# Side-chain swaps in a minibinder against a DUF523 domain-containing protein

The target is a DUF523 domain-containing protein from Actinomycetota.

Target sequence: MLVSACLLGVACNHKGLASATDAIAELGRRRRLVPVCPEVAGGLPTPRPAAEIQPDGTVRTAGGEDVTDAYQRGAAMAVSLARQMGVSEAVLKARSPSCGCHQVYDGTFGGTTVAGEGITARALRQAGVSVRSEEDLTEELSASLWPQTGRRYPEAPSGA

Starting 89-residue minibinder: QLEDYNIRKISDEGVSMYVFDDEDALYLVIKDKNGNIRIHIFYYPDGYPYYFEVDKGEVVYKSSSGIEIPEEVKEEVEEIVEEMLEFIR

Backbone model:
Amino acid sequence: MLVSACLLGVACNHKGLASATDAIAELGRRRRLVPVCPEVAGGLPTPRPAAEIQPDGTVRTAGGEDVTDAYQRGAAMAVSLARQMGVSEAVLKARSPSCGCHQVYDGTFGGTTVAGEGITARALRQAGVSVRSEEDLTEELSASLWPQTGRRYPEAPSGA
Amino acid sequence: QLEDYNIRKISDEGVSMYVFDDEDALYLVIKDKNGNIRIHIFYYPDGYPYYFEVDKGEVVYKSSSGIEIPEEVKEEVEEIVEEMLEFIR
């Protein structure tokens, strides 16, 4: 299973939250994790300026630098890694311009998200890899702890 | 020993990634266009992942919890890193 490397650097520790940390730790006990940071694999430094996907499909930093080629290279490297390691599933960092699988920031650096995929998340999915976020795993764990009942009280009448 | 590892190379546009893996470890070695090398190390002999980086030739444990690494794990990782650096051109 391919995993965004930042999730192992942040989420592998137990900060006392029923969070991606618990889900990643549990996943690591059952599955061999193959970590990747597509932005580092694409040649970007650590640390680096924030970047967001633009409406035209390019990736730019808040300062206006075009980093699209590095993001595309990292995506190609992640796909190649998944192929060579025989990986069919990935867990990626939510909302990242590389790794976001449901939402990405809208390119304004204003904290607004839109439906979309990061450059690596799209490339992995197009290569046949099943892609989820760390938030999807946290939701699955929470759903397991909270069995779905068939009914809830209407707490607010229509219009709440 | 490196001979116990599967070794793969992935390249794109002058950036190379070497992948060294066995049952208990995964090492990602990234060589950029300028020849700068970054190494990410995942070592999990008991299913618990230990994460390291190499900073200026030194193996650095990246714990976010302050949990101390067992010395035998650190020694194993340091030995393998020395062999990997000799292998990489």

None of these binders has been made or assayed, and all structures and effects on binding are predictions.

## Round 1: S65A

S65A is computed to be neutral, so the starting design remains the reference. Neither serine nor alanine at this binder loop position keeps a lasting contact with the target, which may explain why the hydroxyl is dispensable. Elsewhere, binder Tyr48 comes to rest against target Arg29.

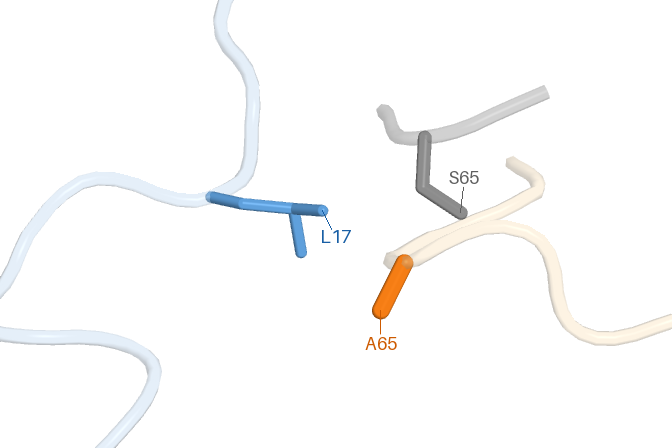
S65A near target Leu17, with the old binder overlaid on the new pose, the old side chain gray, the new one orange and target residues blue. Dashes in these pictures mark polar contacts in a single prediction; only those that persist from model to model count as bonds in the text.

## Round 2: I10H+V15A

Together, I10H+V15A are computed to be unfavorable. In the reference, Ile10 on the binder's first strand lies against target helix residues Met77, Ser80, Leu81 and Gln84, while Val15 on its second strand meets target Arg73. The variant cannot be placed reliably. Both swaps reduce hydrophobic character, but their effects cannot be separated here.

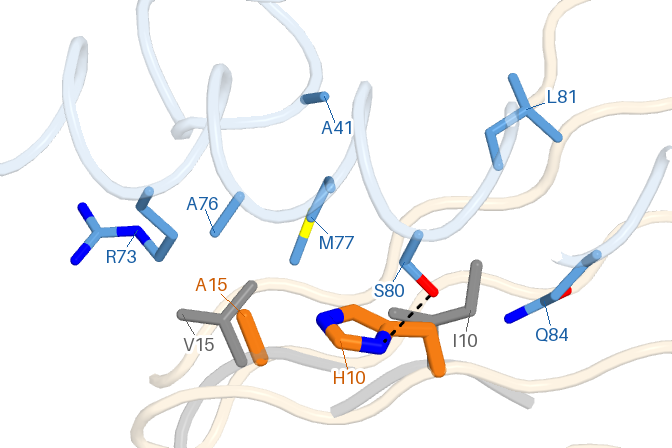
I10H+V15A with target Arg73, Met77, Ser80, Leu81 and Gln84.

## Round 3: M17V

M17V is computed to be unfavorable. Met17, on the binder's second strand, reaches target Met77 and Leu81, whereas the valine variant yields no dependable binding geometry. Valine is also hydrophobic but shorter, so this patch may require methionine's reach and flexibility.

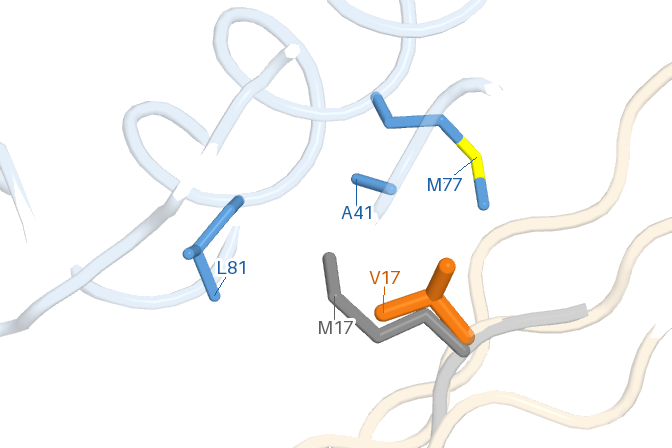
M17V overlaid on the earlier design's pose, with target Ala41, Met77 and Leu81.

## Round 4: S65T

For S65T, the computed effect is negligible, and the reference is unchanged. Threonine grazes target Leu8 from a loop position where serine made no consistent contact. Elsewhere, gains and losses may offset each other: binder Leu26, for example, leaves target Pro35 and meets target Met85.

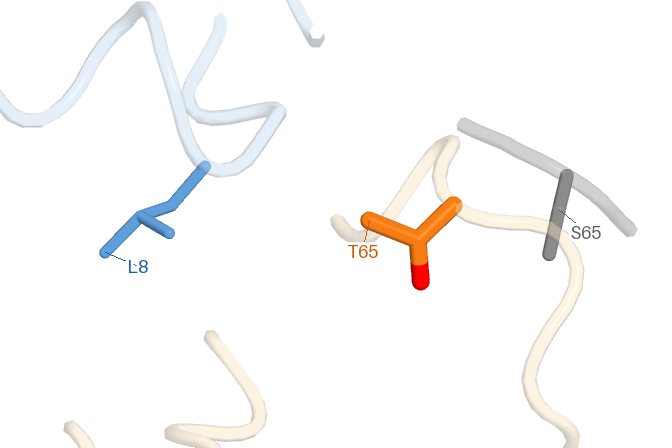
S65T with target Leu8, the old binder overlaid on the new pose.

## Round 5: D12L

D12L is computed to be strongly favorable and becomes the reference. Both side chains, on the binder's first strand, lie against target Arg73, so the contacts alone do not explain the gain. The aspartate formed no salt bridge there, and leucine plausibly suits the aliphatic part of the arginine better. Leucine is also generally more at home in a strand.

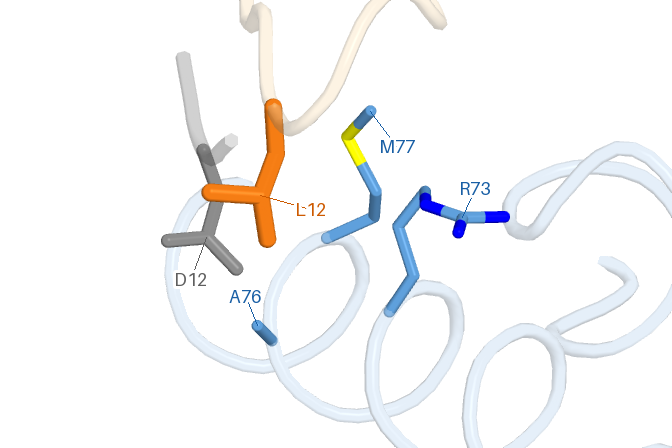
D12L with target Arg73, Ala76 and Met77.

## Round 6: Y48F

The swap Y48F is computed to be unfavorable. Tyr48, in a binder loop, rests on target Ala25 in the reference; phenylalanine gives up that contact and only brushes target Arg29. The hydroxyl may help position the ring, although no hydrogen bond from it to the target is evident.

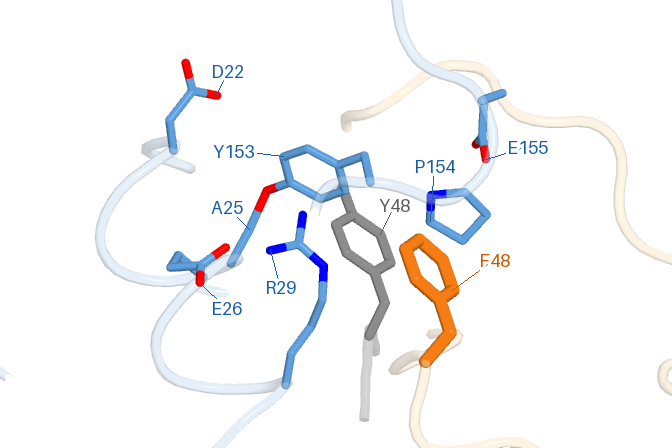
Y48F with target Asp22, Ala25, Glu26 and Arg29.

## Round 7: I10H

On its own, I10H is computed to be strongly unfavorable. Histidine stays against target Ser80 and Gln84 and hydrogen-bonds to the latter, but loses isoleucine's contacts with target Met77 and Leu81. Binder Arg8 also parts from target Met85. A new hydrogen bond apparently cannot repay the loss of hydrophobic packing on this helix.

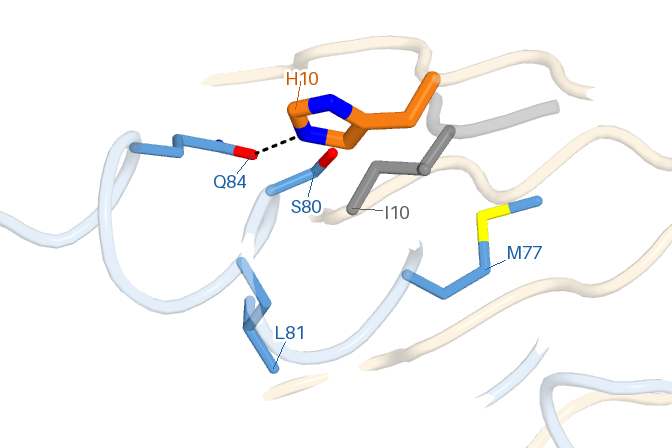
I10H with target Met77, Ser80, Leu81 and Gln84.

## Round 8: I10R

I10R is computed to be unfavorable. Arginine retains only target Met77 among isoleucine's partners, and the binder settles into a different position, with its Arg8 off target Met85 and its Tyr48 off target Ala25. Both polar replacements abandon target Leu81, suggesting that the site needs a compact nonpolar side chain.

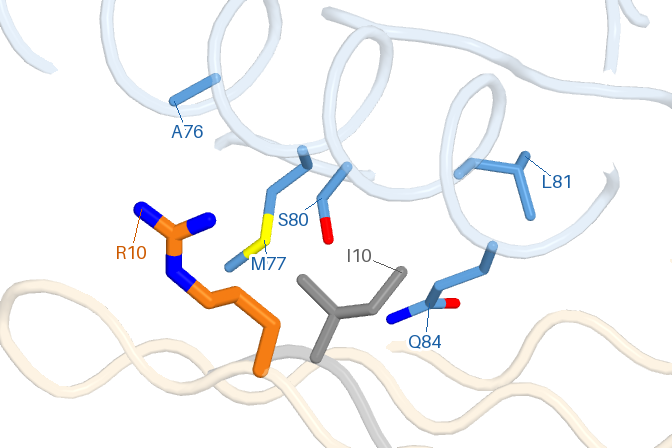
I10R with target Met77, Ser80, Leu81 and Gln84.

## Round 9: R38L

With R38L, the change is computed to be unfavorable. Arg38 extends from the binder's fourth strand across target Val40, Pro45 and Thr46, hydrogen-bonding to Thr46 and to the backbone of target Leu44. Leucine makes only marginal contact with target Val40. It probably falls short of this loop, and its side chain cannot donate hydrogen bonds.

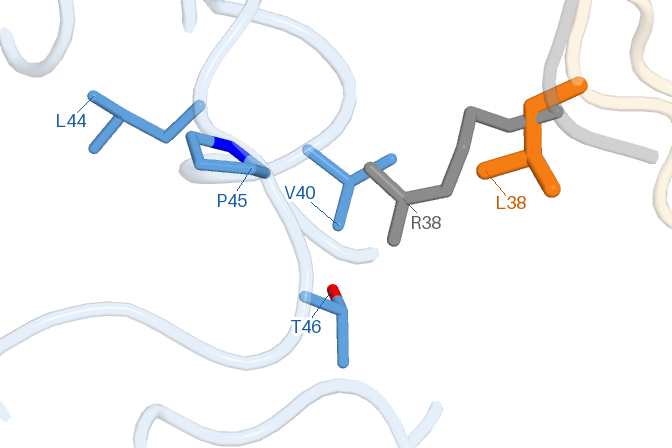
R38L with target Val40, Leu44, Pro45 and Thr46.

## Round 10: R8A+Y48F

The combination R8A+Y48F is computed to be strongly unfavorable. Arg8, on the binder's first strand, lies along target Gln84 and Met85, while alanine just skims target Leu81 and Gln84. Phenylalanine at binder position 48 hardly reaches target Ala25. The binder moves, and its Asp22 loses a backbone hydrogen bond to target Arg32. Because Y48F alone costs less against the same reference, shortening Arg8 probably adds to the penalty.

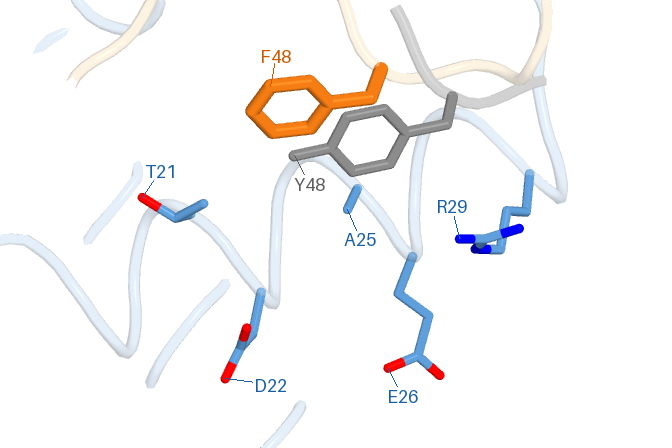
The Y48F site of the double variant, with target Thr21, Ala25 and Arg29.

## Round 11: L26I+S65F

L26I+S65F is computed to be favorable, and both swaps enter the reference. On the binder's third strand, isoleucine keeps leucine's contact with target Val34 but exchanges target Pro35 for Arg32. Phenylalanine at the formerly idle binder position 65 covers target Leu8, Thr21, Ile24 and Ala25. The binder repositions, bringing its Leu28 against target Pro35 and Leu81.

The ring may fill a largely nonpolar patch that alanine and threonine were too small to cover, but neither swap is examined alone, so the credit belongs to the pair.

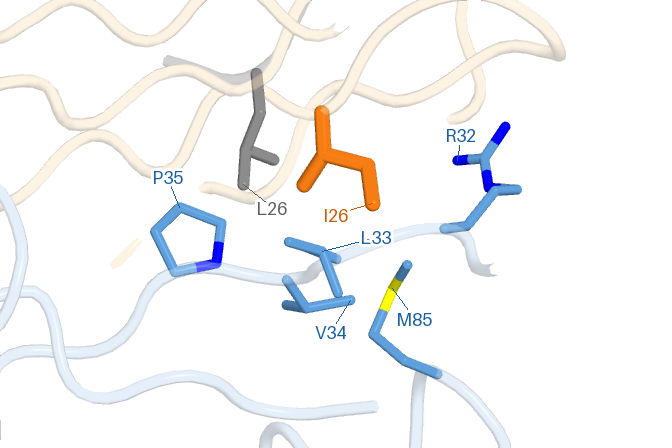
The L26I site of the double variant, with target Arg32, Val34 and Pro35.

## Round 12: R8F

R8F is computed to be strongly unfavorable. Phenylalanine meets target Gln84 and Met85 just as arginine does, so the local contacts leave the penalty unexplained. Farther away, binder Leu28 loses target Leu81, and binder Tyr61 loses target Val10.

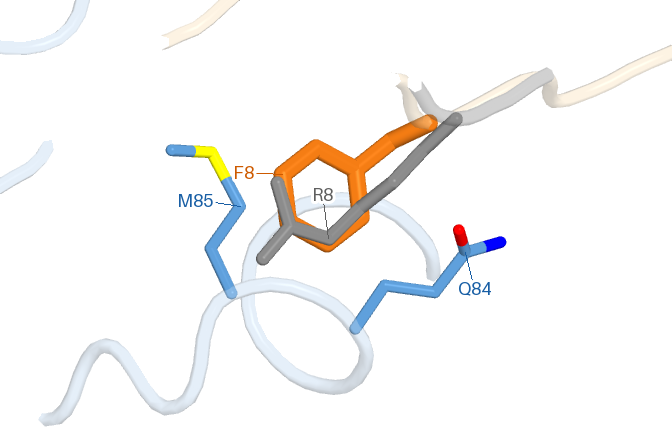
R8F with target Gln84 and Met85.

## Round 13: R8Q

At the same position, R8Q is computed to be strongly unfavorable. Glutamine keeps target Gln84 but not Met85, and binder His40 separates from target Ala5. Alanine, phenylalanine and glutamine all lack arginine's positive charge and long, flexible chain, and either property could matter near the end of this target helix.

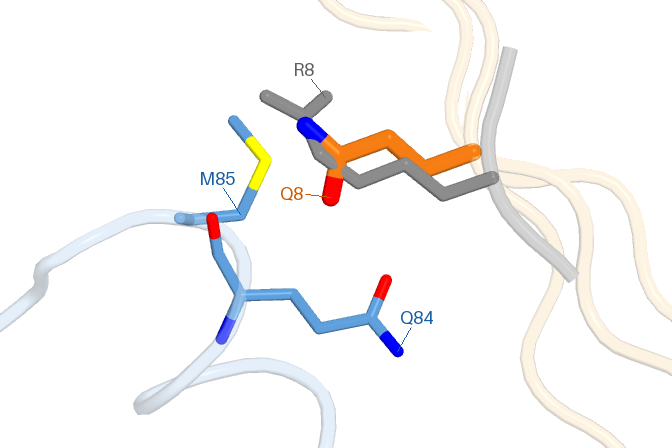
R8Q with target Gln84 and Met85.

## Round 14: I26Q

Introducing I26Q is computed to be strongly unfavorable. Binder Ile26 sits against target Arg32 and Val34, and with glutamine no trustworthy complex emerges. Leucine and isoleucine are both accommodated here, so a polar amide is probably a poor partner for the target's valine.

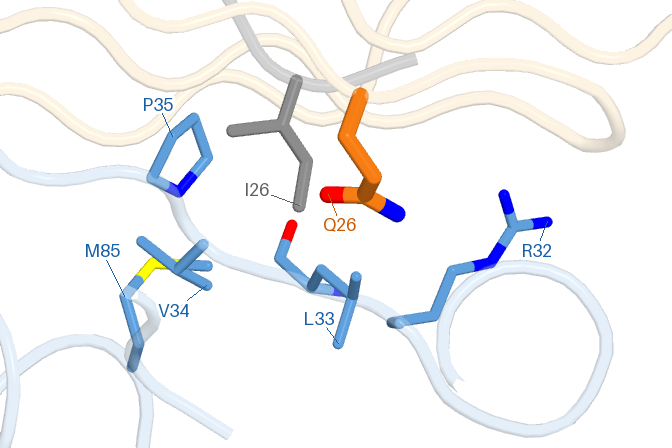
I26Q with target Arg32, Val34, Pro35 and Met85.

## Round 15: Y44R

Y44R is computed to be favorable and is carried forward as the reference. Tyrosine in this binder loop hydrogen-bonds to the backbone of target Leu33. Arginine instead bonds to the backbone of target Gly28, Arg29 and Arg31, and lies against Arg29. Although the stretch is rich in arginine, a helix ends here, and its exposed carbonyls plausibly suit a guanidinium group. Elsewhere, binder Leu28 gains target Val34 and Val36, while binder Phe42 and Tyr61 release target Leu8.

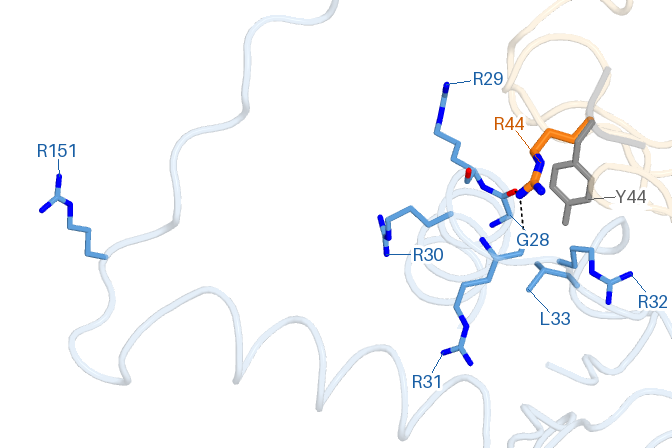
Y44R with target Gly28, Arg29, Arg31 and Leu33.

## Round 16: E53G

E53G is computed to make no appreciable difference and is not retained. Glutamate on the binder's fifth strand has no persistent target partner, and glycine only approaches target Val10. Nearby changes may cancel, as binder Tyr51 gains target Pro35 and binder Leu28 loses it.

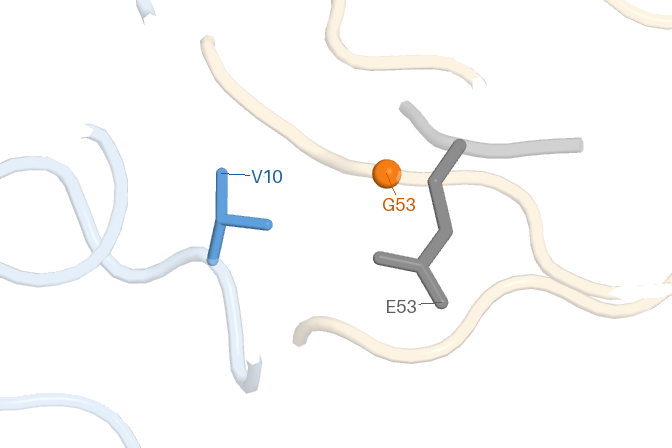
E53G with target Val10.

## Round 17: H40F+E53G

The computed outcome of H40F+E53G is neutral, leaving the reference in place. His40, on the binder's fourth strand, contacts target Ala5, Pro35, Cys37 and Val40 and hydrogen-bonds to the Pro35 backbone. Phenylalanine gives up that bond but keeps the packing and extends it to target Val10 and Cys12, perhaps an even trade. Binder Gly53 again grazes target Val10.

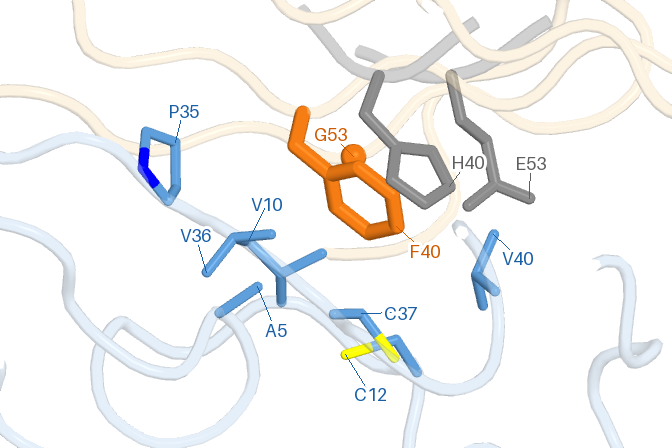
H40F+E53G with target Ala5, Val10, Cys12, Pro35, Cys37 and Val40.

## Round 18: P45V+E53G

P45V+E53G is computed to be neutral, and neither swap is kept. Neither proline nor valine at binder loop position 45 engages the target consistently, and binder Gly53 is again only at the fringe of target Val10. Both sites appear peripheral to the interface.

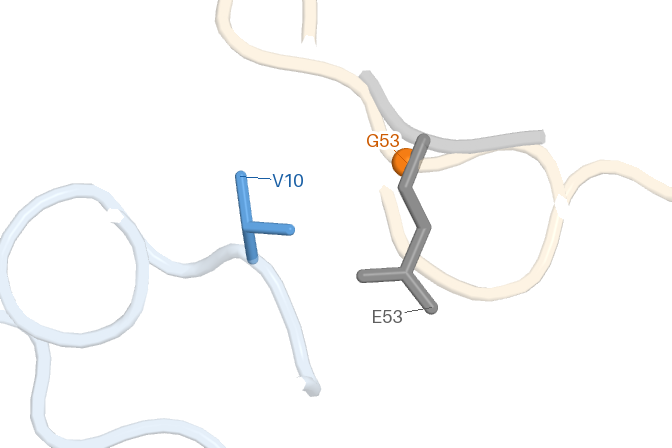
The E53G site of the double variant with target Val10, the old binder overlaid on the new pose.

## Final design and target preferences

The best design is the reference from round 15, carrying D12L+L26I+Y44R+S65F. It is computed to be much more favorable than the start, with a confidently predicted interface.

Final sequence: QLEDYNIRKISLEGVSMYVFDDEDAIYLVIKDKNGNIRIHIFYRPDGYPYYFEVDKGEVVYKSSFGIEIPEEVKEEVEEIVEEMLEFIR

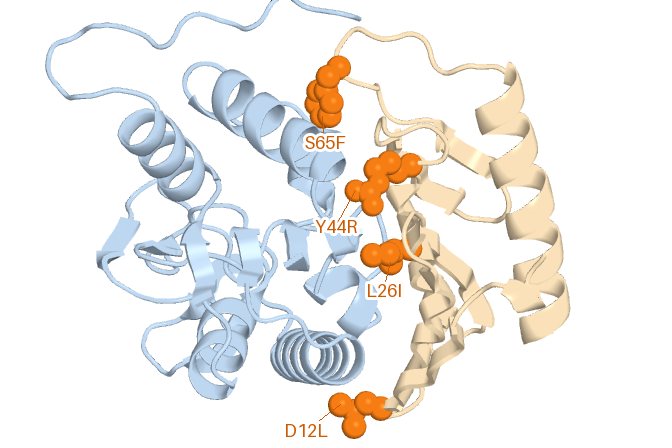
The final complex, with the target pale blue, the binder pale orange and the side chains that differ from the start shown as orange spheres.

The predictions favor nonpolar side chains along the target helix from Arg73 to Met85: binder Leu12 against target Arg73, and binder Ile10 and Met17 against target Met77 and Leu81. They likewise favor hydrophobic cover for the target strand around Val34, supplied by binder Ile26 and Leu28. Aromatic rings suit the target helix from Thr21 to Arg29, where binder Tyr48 and Phe65 sit, although the benefit of Phe65 is seen only together with Ile26.

Arginine is preferred where the target offers backbone hydrogen-bond partners: binder Arg8 at target Gln84, binder Arg38 at target Leu44, and binder Arg44 at target Gly28, Arg29 and Arg31. The final model also has salt bridges from binder Glu13 to target Arg73 and from binder Asp21 to target Arg32, neither probed by a swap.

Binder positions 45 and 53 appear tolerant, and position 40 accepts phenylalanine alongside Gly53. The predictions argue against polar residues at binder positions 10 and 26, aspartate at 12, shortening Met17, removing the Tyr48 hydroxyl, and replacing Arg8 or Arg38.